User: The target is a glycosidase from Gordonia, possibly just one domain of it.

Target sequence: MTTTMRTRFVEDLAPGDRFSVDGLRAVVRSAVPDETGDNLIISLVNSSDERDVITLSLGTKVEIL

Starting antibody Fv, numbered sequentially along each chain: VH: EVQLVESGGGLVQPGGSLRLSCAASGFSSNIPNTHWVRQAPGKGLEWVGALNSNGDLHYNSNLKSRFTISRDTSKNTVYLQMNSLRAEDTAVYYCARAYPLNPVRQRLYWGQGTLVTVSS VL: DIQMTQSPSSLSASVGDRVTITCRASESIRLRLSWYQQKPGKAPKLLIYNANTLASGVPSRFSGSGSGTDFTLTISSLQPEDFATYYCKQVRRGIYTFGQGTKVEIK

Co-folded model of the target and the binder:
């Protein structure tokens, strides 16, 4: 069920933050820029779809859970 | 191998409009993050804006009222529409695209640039 | 919004010299700072990203340091091919800003 959404730019995520993006729910382990400086490589804990790392463009907004 | 080619540059009068293109070789079902960066003669680099693969747009705040970025995925092309052009918009315009090397790493590829001259 | 100020605007140095270029952000950008090299007539080349990580294929004489607002690019032993203009770049919330550039001239 949708509640009032809180969003945050992906680059403002901190370790331990719980978030959702494109149906994925997870907790941040770490977030580092890639070689382009254009994306974040985000290591995950408790990912809802079993991925342990994702890449999101800087400037992407994610939902805070 | 990725090759990016900017085109559409040329001479235009102040107040005019021009559309630049950034095309990549090959076909793609999804255009990766694409940036426009310009450099006036003898001056430094200035970021113009970006269109991310998810469709998000970001602009240099000083240019956003006059410049629009769009894409045509069927042509593997990203456009920069420039309106109300001024002399200070004279620059070489580069495009750059962030192509994946693997699922978590990307590499930025640059075109060779196209010259836009705004003069009477 | 974020302003990037490089210094110096230019410098002259001899082959073998240690060269230091600084970049200051108007607000904290954590480690989201890249350094680029540009030679005349060429597109920029990435040297350093995430403030201190060397890009693939870049010689180890290049290094970066700093966090928050103050950042430094160091060339430990300047080579003839390092004659170029160097730019810092930041990204925050999808908005990018370049510094004004530092021209390195070989004596």
């Amino acid at each position: 069920m949708t509640t009032t959404m809180r969003t945050r730019f992906v680059e403002d995520l901190a370790p331990g933050d719980r978030f959702s993006v494109d149906g994925l729910r997870a907790v941040v382990r770490s977030a580092v820029p890639d070689e382009t400086g254009d994306n974040l490589i985000i290591s995950l804990v408790n990912s809802s779809d079993e991925r342990d790392v994702i890449t999101l463009s800087l400037g992407t907004k994610v939902e805070i859970l | 191998e990725v090759q990016l080619v900017e085109s559409g540059g040329g001479l235009v009068q102040p107040g005019g409009s021009l559309r630049l293109s950034c095309a990549a070789s090959g076909f793609s079902s999804n255009i990766p993050n694409t940036h426009w960066v310009r450099q006036a003669p003898g001056k430094g680099l200035e970021w113009v804006g970006a269109l991310n693969s998810n469709g998000d747009l970001h602009y240099n705040s000083n240019l956003k009222s006059r410049f629009t970025i769009s894409r045509d995925t069927s042509k593997n092309t990203v456009y920069l529409q420039m309106n109300s052009l001024r002399a200070e918009d004279t620059a070489v315009y580069y495009c750059a695209r962030a192509y994946p090397l693997n699922p978590v790493r990307q590499r930025l590829y640059w075109g060779q640039g196209t010259l836009v001259t705004v003069s009477s | 919004d974020i302003q990037m100020t490089q210094s110096p605007s230019s410098l002259s140095a001899s082959v073998g010299d240690r060269v230091t270029i600084t970049c200051r952000a108007s607000e904290s950008i954590r480690l989201r700072l890249s350094w680029y090299q540009q030679k005349p007539g060429k597109a920029p080349k990435l040297l350093i990203y995430n403030a201190n990580t060397l890009a693939s294929g870049v010689p180890s004489r290049f290094s970066g340091s700093g966090s928050g607002t103050d950042f430094t690019l160091t060339i430990s032993s300047l080579q003839p091919e390092d004659f170029a203009t160097y730019y810092c770049k930041q990204v925050r919330r999808g908005i990018y800003t370049f510094g004004q550039g530092t021209k390195v001239e070989i004596k």

Advisor: All structures and binding effects discussed here are computed, not measured in a laboratory.

User: The first round is heavy-chain Q106T, in CDR-H3, where the glutamine hydrogen-bonds to target N39. What happens?

Advisor: The variant is predicted to bind better and becomes the working design. T106 hydrogen-bonds to target D34 and rests against D34 and T36. A short, branched side chain with a hydroxyl probably fits this loop more closely, although some contacts elsewhere drop away.

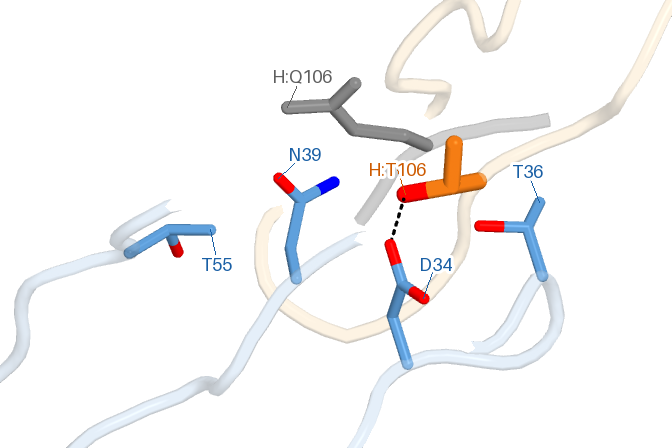
Heavy-chain Q106T near target D34, T36 and N39, with the old side chain gray, the new one orange and target residues blue. Throughout, dashed lines are the polar contacts of just the one model drawn; the discussion ignores those that don't recur across predictions.

User: Light-chain G94, in CDR-L3, only grazes target E11, L58 and G59. What about G94M?

Advisor: Predicted binding is stronger, so M94 is carried forward. It lies against target D38, S57 and L58, and its flexible, nonpolar side chain plausibly fills space that glycine leaves empty.

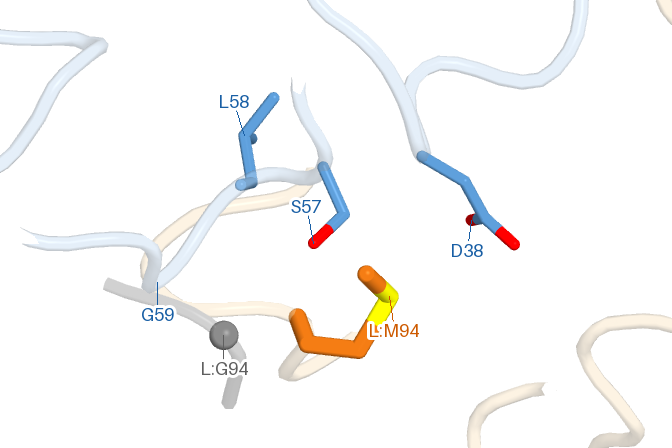
Light-chain G94M with target D38, S57, L58 and G59.

User: And light-chain Y49A? This framework tyrosine leans on target E35.

Advisor: That is expected to reduce affinity, so Y49 stays. Alanine still touches E35, but presumably covers less of it than the ring does. The light chain also loses contacts with target P33, T36 and G37.

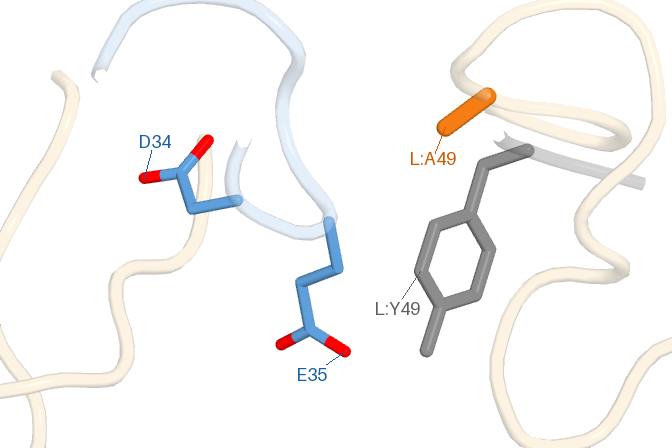
Light-chain Y49A beside target D34 and E35.

User: Next come heavy-chain N52F and D56N together, in CDR-H2. N52 brushes target S57, while D56 has no lasting contact.

Advisor: The pair is predicted to bind far better, and both join the working design. F52 sits against target D38, N56 stays clear of the target, and light-chain R92 gains a salt bridge to target D12 and a hydrogen bond to the E11 backbone. The ring may add useful packing, and removing a negative charge may suit this acidic target, but the two effects cannot be separated.

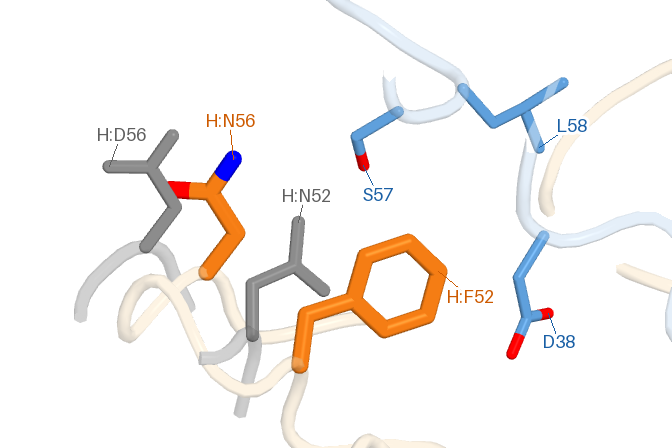
Heavy-chain N52F and D56N with target D38, S57 and L58.

User: What about heavy-chain Y99G with L101I? Neither CDR-H3 residue consistently touches the target.

Advisor: Predicted binding is about the same, and neither is kept. G99 stays out of contact and I101 just skims target E35. Neighboring residues lose contacts with target T36, I41 and T55, apparently at little net cost.

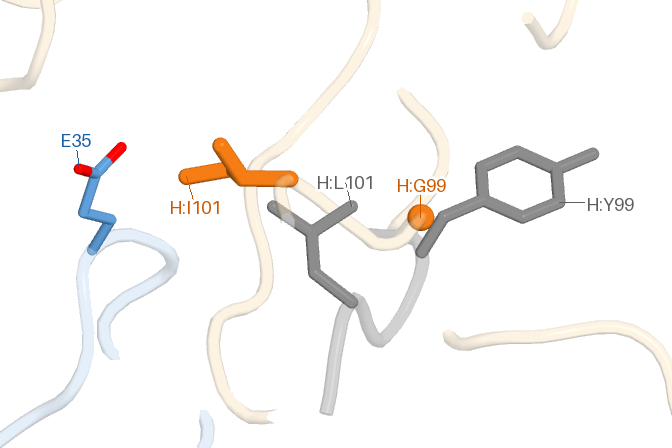
Heavy-chain Y99G and L101I near target E35, with the old binder laid onto the new pose.

User: Suppose heavy-chain L101I is paired with light-chain R93Y, whose arginine forms a salt bridge with target D12?

Advisor: Expected affinity hardly changes, so the working design stands. I101 does not engage the target, while Y93 hydrogen-bonds to D12 and lies against target E11. Those contacts may make up for the lost salt bridge.

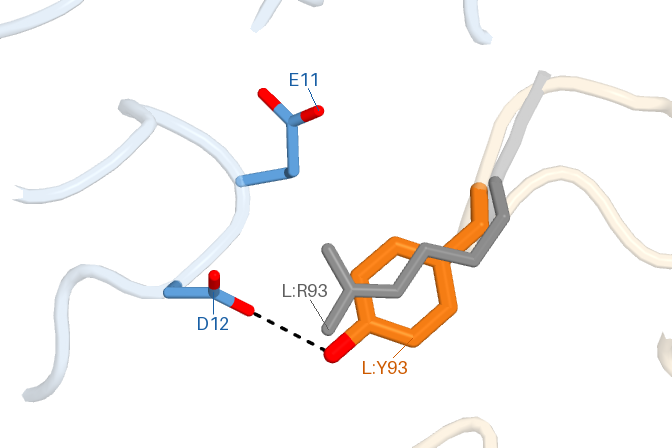
Light-chain R93Y with target E11 and D12.

User: Light-chain R30, in CDR-L1, touches target D12 and hydrogen-bonds to the L13 backbone. How does R30I fare?

Advisor: It is about as likely to bind, by the model, and is not adopted. Isoleucine makes no lasting contact, so R30 seems dispensable, perhaps because light-chain R92 and R93 already hold D12.

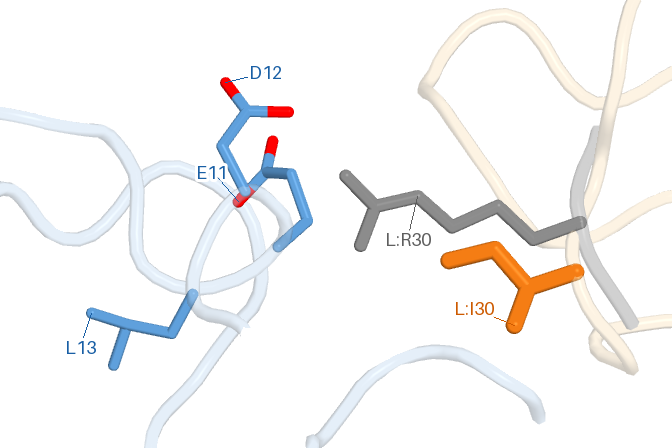
Light-chain R30I near target E11, D12 and L13.

User: Now take heavy-chain N33S with light-chain Y49E. N33, in CDR-H1, hydrogen-bonds to target D38, and Y49 now rests on target D34 and E35.

Advisor: Predicted binding is far weaker, and both are dropped. The model cannot place this variant reliably, so its contacts are unknown. Serine may be too short to reach D38, and glutamate may repel D34 and E35; either or both could be responsible.

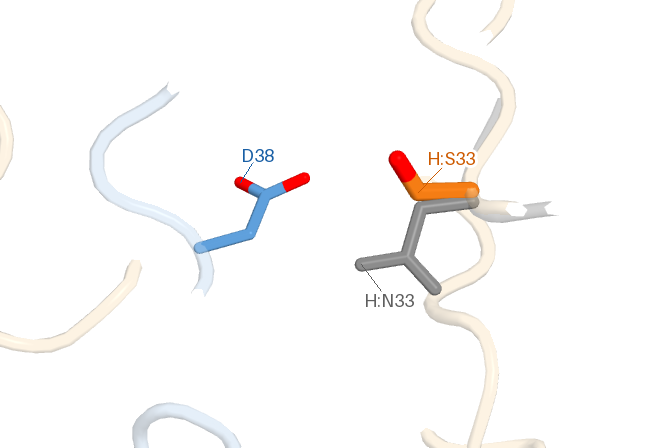
Heavy-chain N33S near target D38, with the variant laid onto the earlier design's pose.

User: How about heavy-chain R107H with light-chain M94S? R107, in CDR-H3, forms a salt bridge with target E35, and M94 contacts target L58.

Advisor: This combination is predicted to bind worse and is set aside. H107 hydrogen-bonds to E35, but histidine is mostly uncharged, and S94 hardly reaches L58. Weaker charge pairing and reduced nonpolar contact could each contribute.

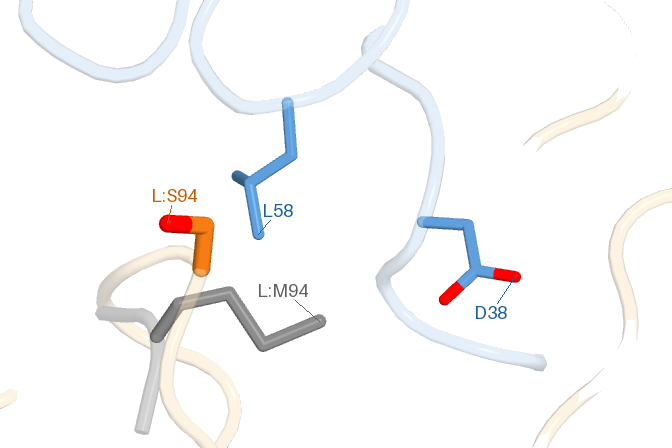
Light-chain M94S with target D38 and L58.

User: And heavy-chain R107H with heavy-chain F52G, changing the salt bridge to target E35 and the ring against target D38?

Advisor: That is expected to reduce affinity sharply, so the working design is unchanged. H107 again hydrogen-bonds to E35, G52 is out of contact, and light-chain R92 lets go of target E11 and D12. Those R92 contacts arrived alongside F52, suggesting that the ring helps set the pose, though neither substitution is tested alone.

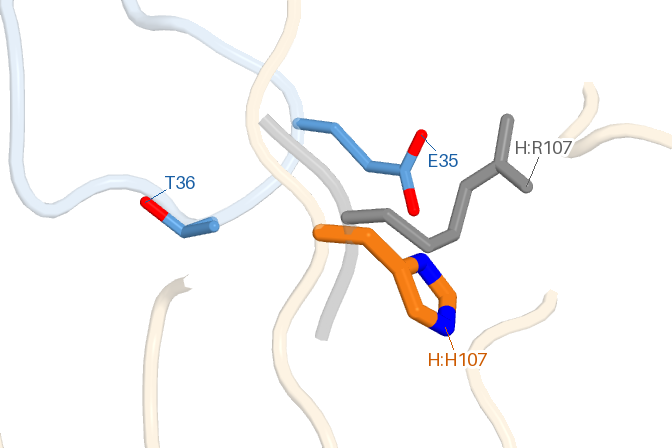
Heavy-chain R107H with target E35 and T36.

User: What does light-chain R92I do? This CDR-L3 arginine pairs with target D12 and hydrogen-bonds to the E11 backbone.

Advisor: It is far less likely to bind, by the model, so R92 stays. Isoleucine can make neither interaction, and light-chain R93 loses its D12 salt bridge too. Light-chain R30 takes over both of R92's contacts, but apparently cannot compensate.

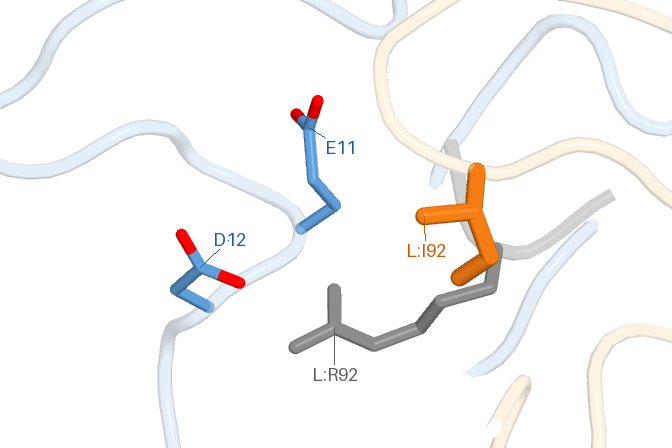
Light-chain R92I near target E11 and D12.

User: What if heavy-chain N33R replaces the hydrogen-bond partner of target D38?

Advisor: The variant is predicted to bind far worse and is discarded. No dependable bound arrangement emerges. Although its charge complements D38, arginine may be too long for a site shared with heavy-chain H35 and F52.

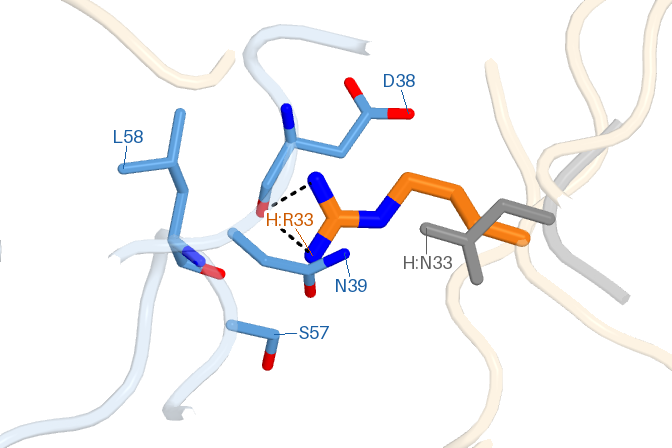
Heavy-chain N33R with target D38, N39, S57 and L58.

User: And heavy-chain N33V, at that same contact with target D38?

Advisor: Predicted binding is weaker, so N33 remains. Valine touches D38 but cannot hydrogen-bond to it, and heavy-chain F52 shifts from D38 to target L58. The site probably needs a compact side chain that can also reach the carboxylate with a hydrogen bond.

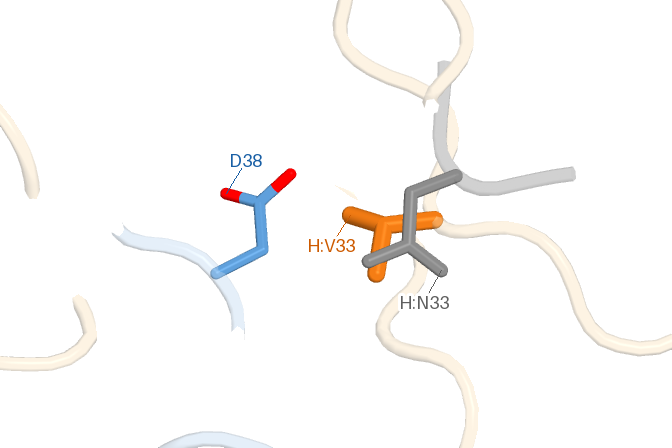
Heavy-chain N33V beside target D38.

User: Light-chain S56, in CDR-L2, only grazes target E35. What about S56T?

Advisor: Predicted binding is essentially unchanged, and serine is retained. Threonine touches E35 just as lightly, so its extra methyl group seems to add nothing.

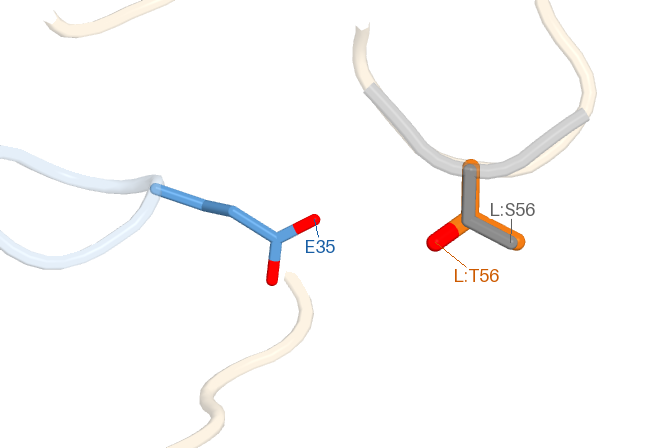
Light-chain S56T near target E35.

User: And light-chain S34N, in CDR-L1, where the serine also just brushes target E35?

Advisor: It is predicted to bind about equally well and is not kept. N34 hydrogen-bonds to the E35 backbone, while heavy-chain A98 loses contact with target T36, so the gain and loss may cancel.

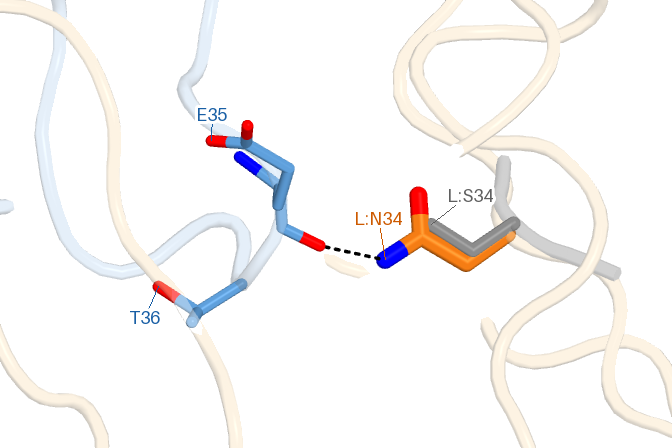
Light-chain S34N with target E35 and T36.

User: Which design comes out best overall?

Advisor: The one from round four, carrying heavy-chain N52F, D56N and Q106T and light-chain G94M. It is predicted to bind far better than the start, with a confidently modelled interface.

Final sequence: VH: EVQLVESGGGLVQPGGSLRLSCAASGFSSNIPNTHWVRQAPGKGLEWVGALFSNGNLHYNSNLKSRFTISRDTSKNTVYLQMNSLRAEDTAVYYCARAYPLNPVRTRLYWGQGTLVTVSS VL: DIQMTQSPSSLSASVGDRVTITCRASESIRLRLSWYQQKPGKAPKLLIYNANTLASGVPSRFSGSGSGTDFTLTISSLQPEDFATYYCKQVRRMIYTFGQGTKVEIK

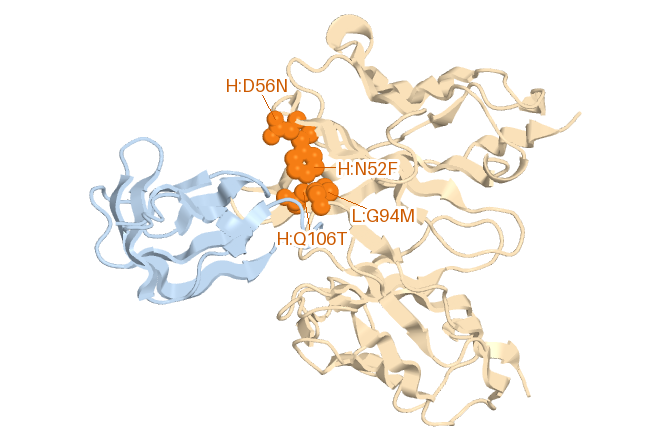
The final complex, with the target pale blue, the binder pale orange and side chains that differ from the start as orange spheres.

User: What does this target want from a binder?

Advisor: The predictions favor positive charges and hydrogen-bond donors around two acidic patches, supported by close packing. Along the target's D34 to D38 loop, heavy-chain T106 bonds to D34, while heavy-chain R105 and R107 pair with E35 and light-chain Y49 covers it. Heavy-chain N33 and H35 and light-chain Y96 hydrogen-bond to D38, with heavy-chain F52 against it.

At target E11 and D12, the predictions favor arginine at light-chain 92, whereas light-chain 30 and 93 appear more tolerant. Beside target L58, they favor a long nonpolar side chain such as light-chain M94.

They argue against an oversized or nonpolar residue at heavy-chain 33, trimming light-chain Y49 and making light-chain 92 nonpolar. On evidence from paired substitutions only, they also discourage removing heavy-chain F52 or R107, or placing an acid next to target D34 and E35.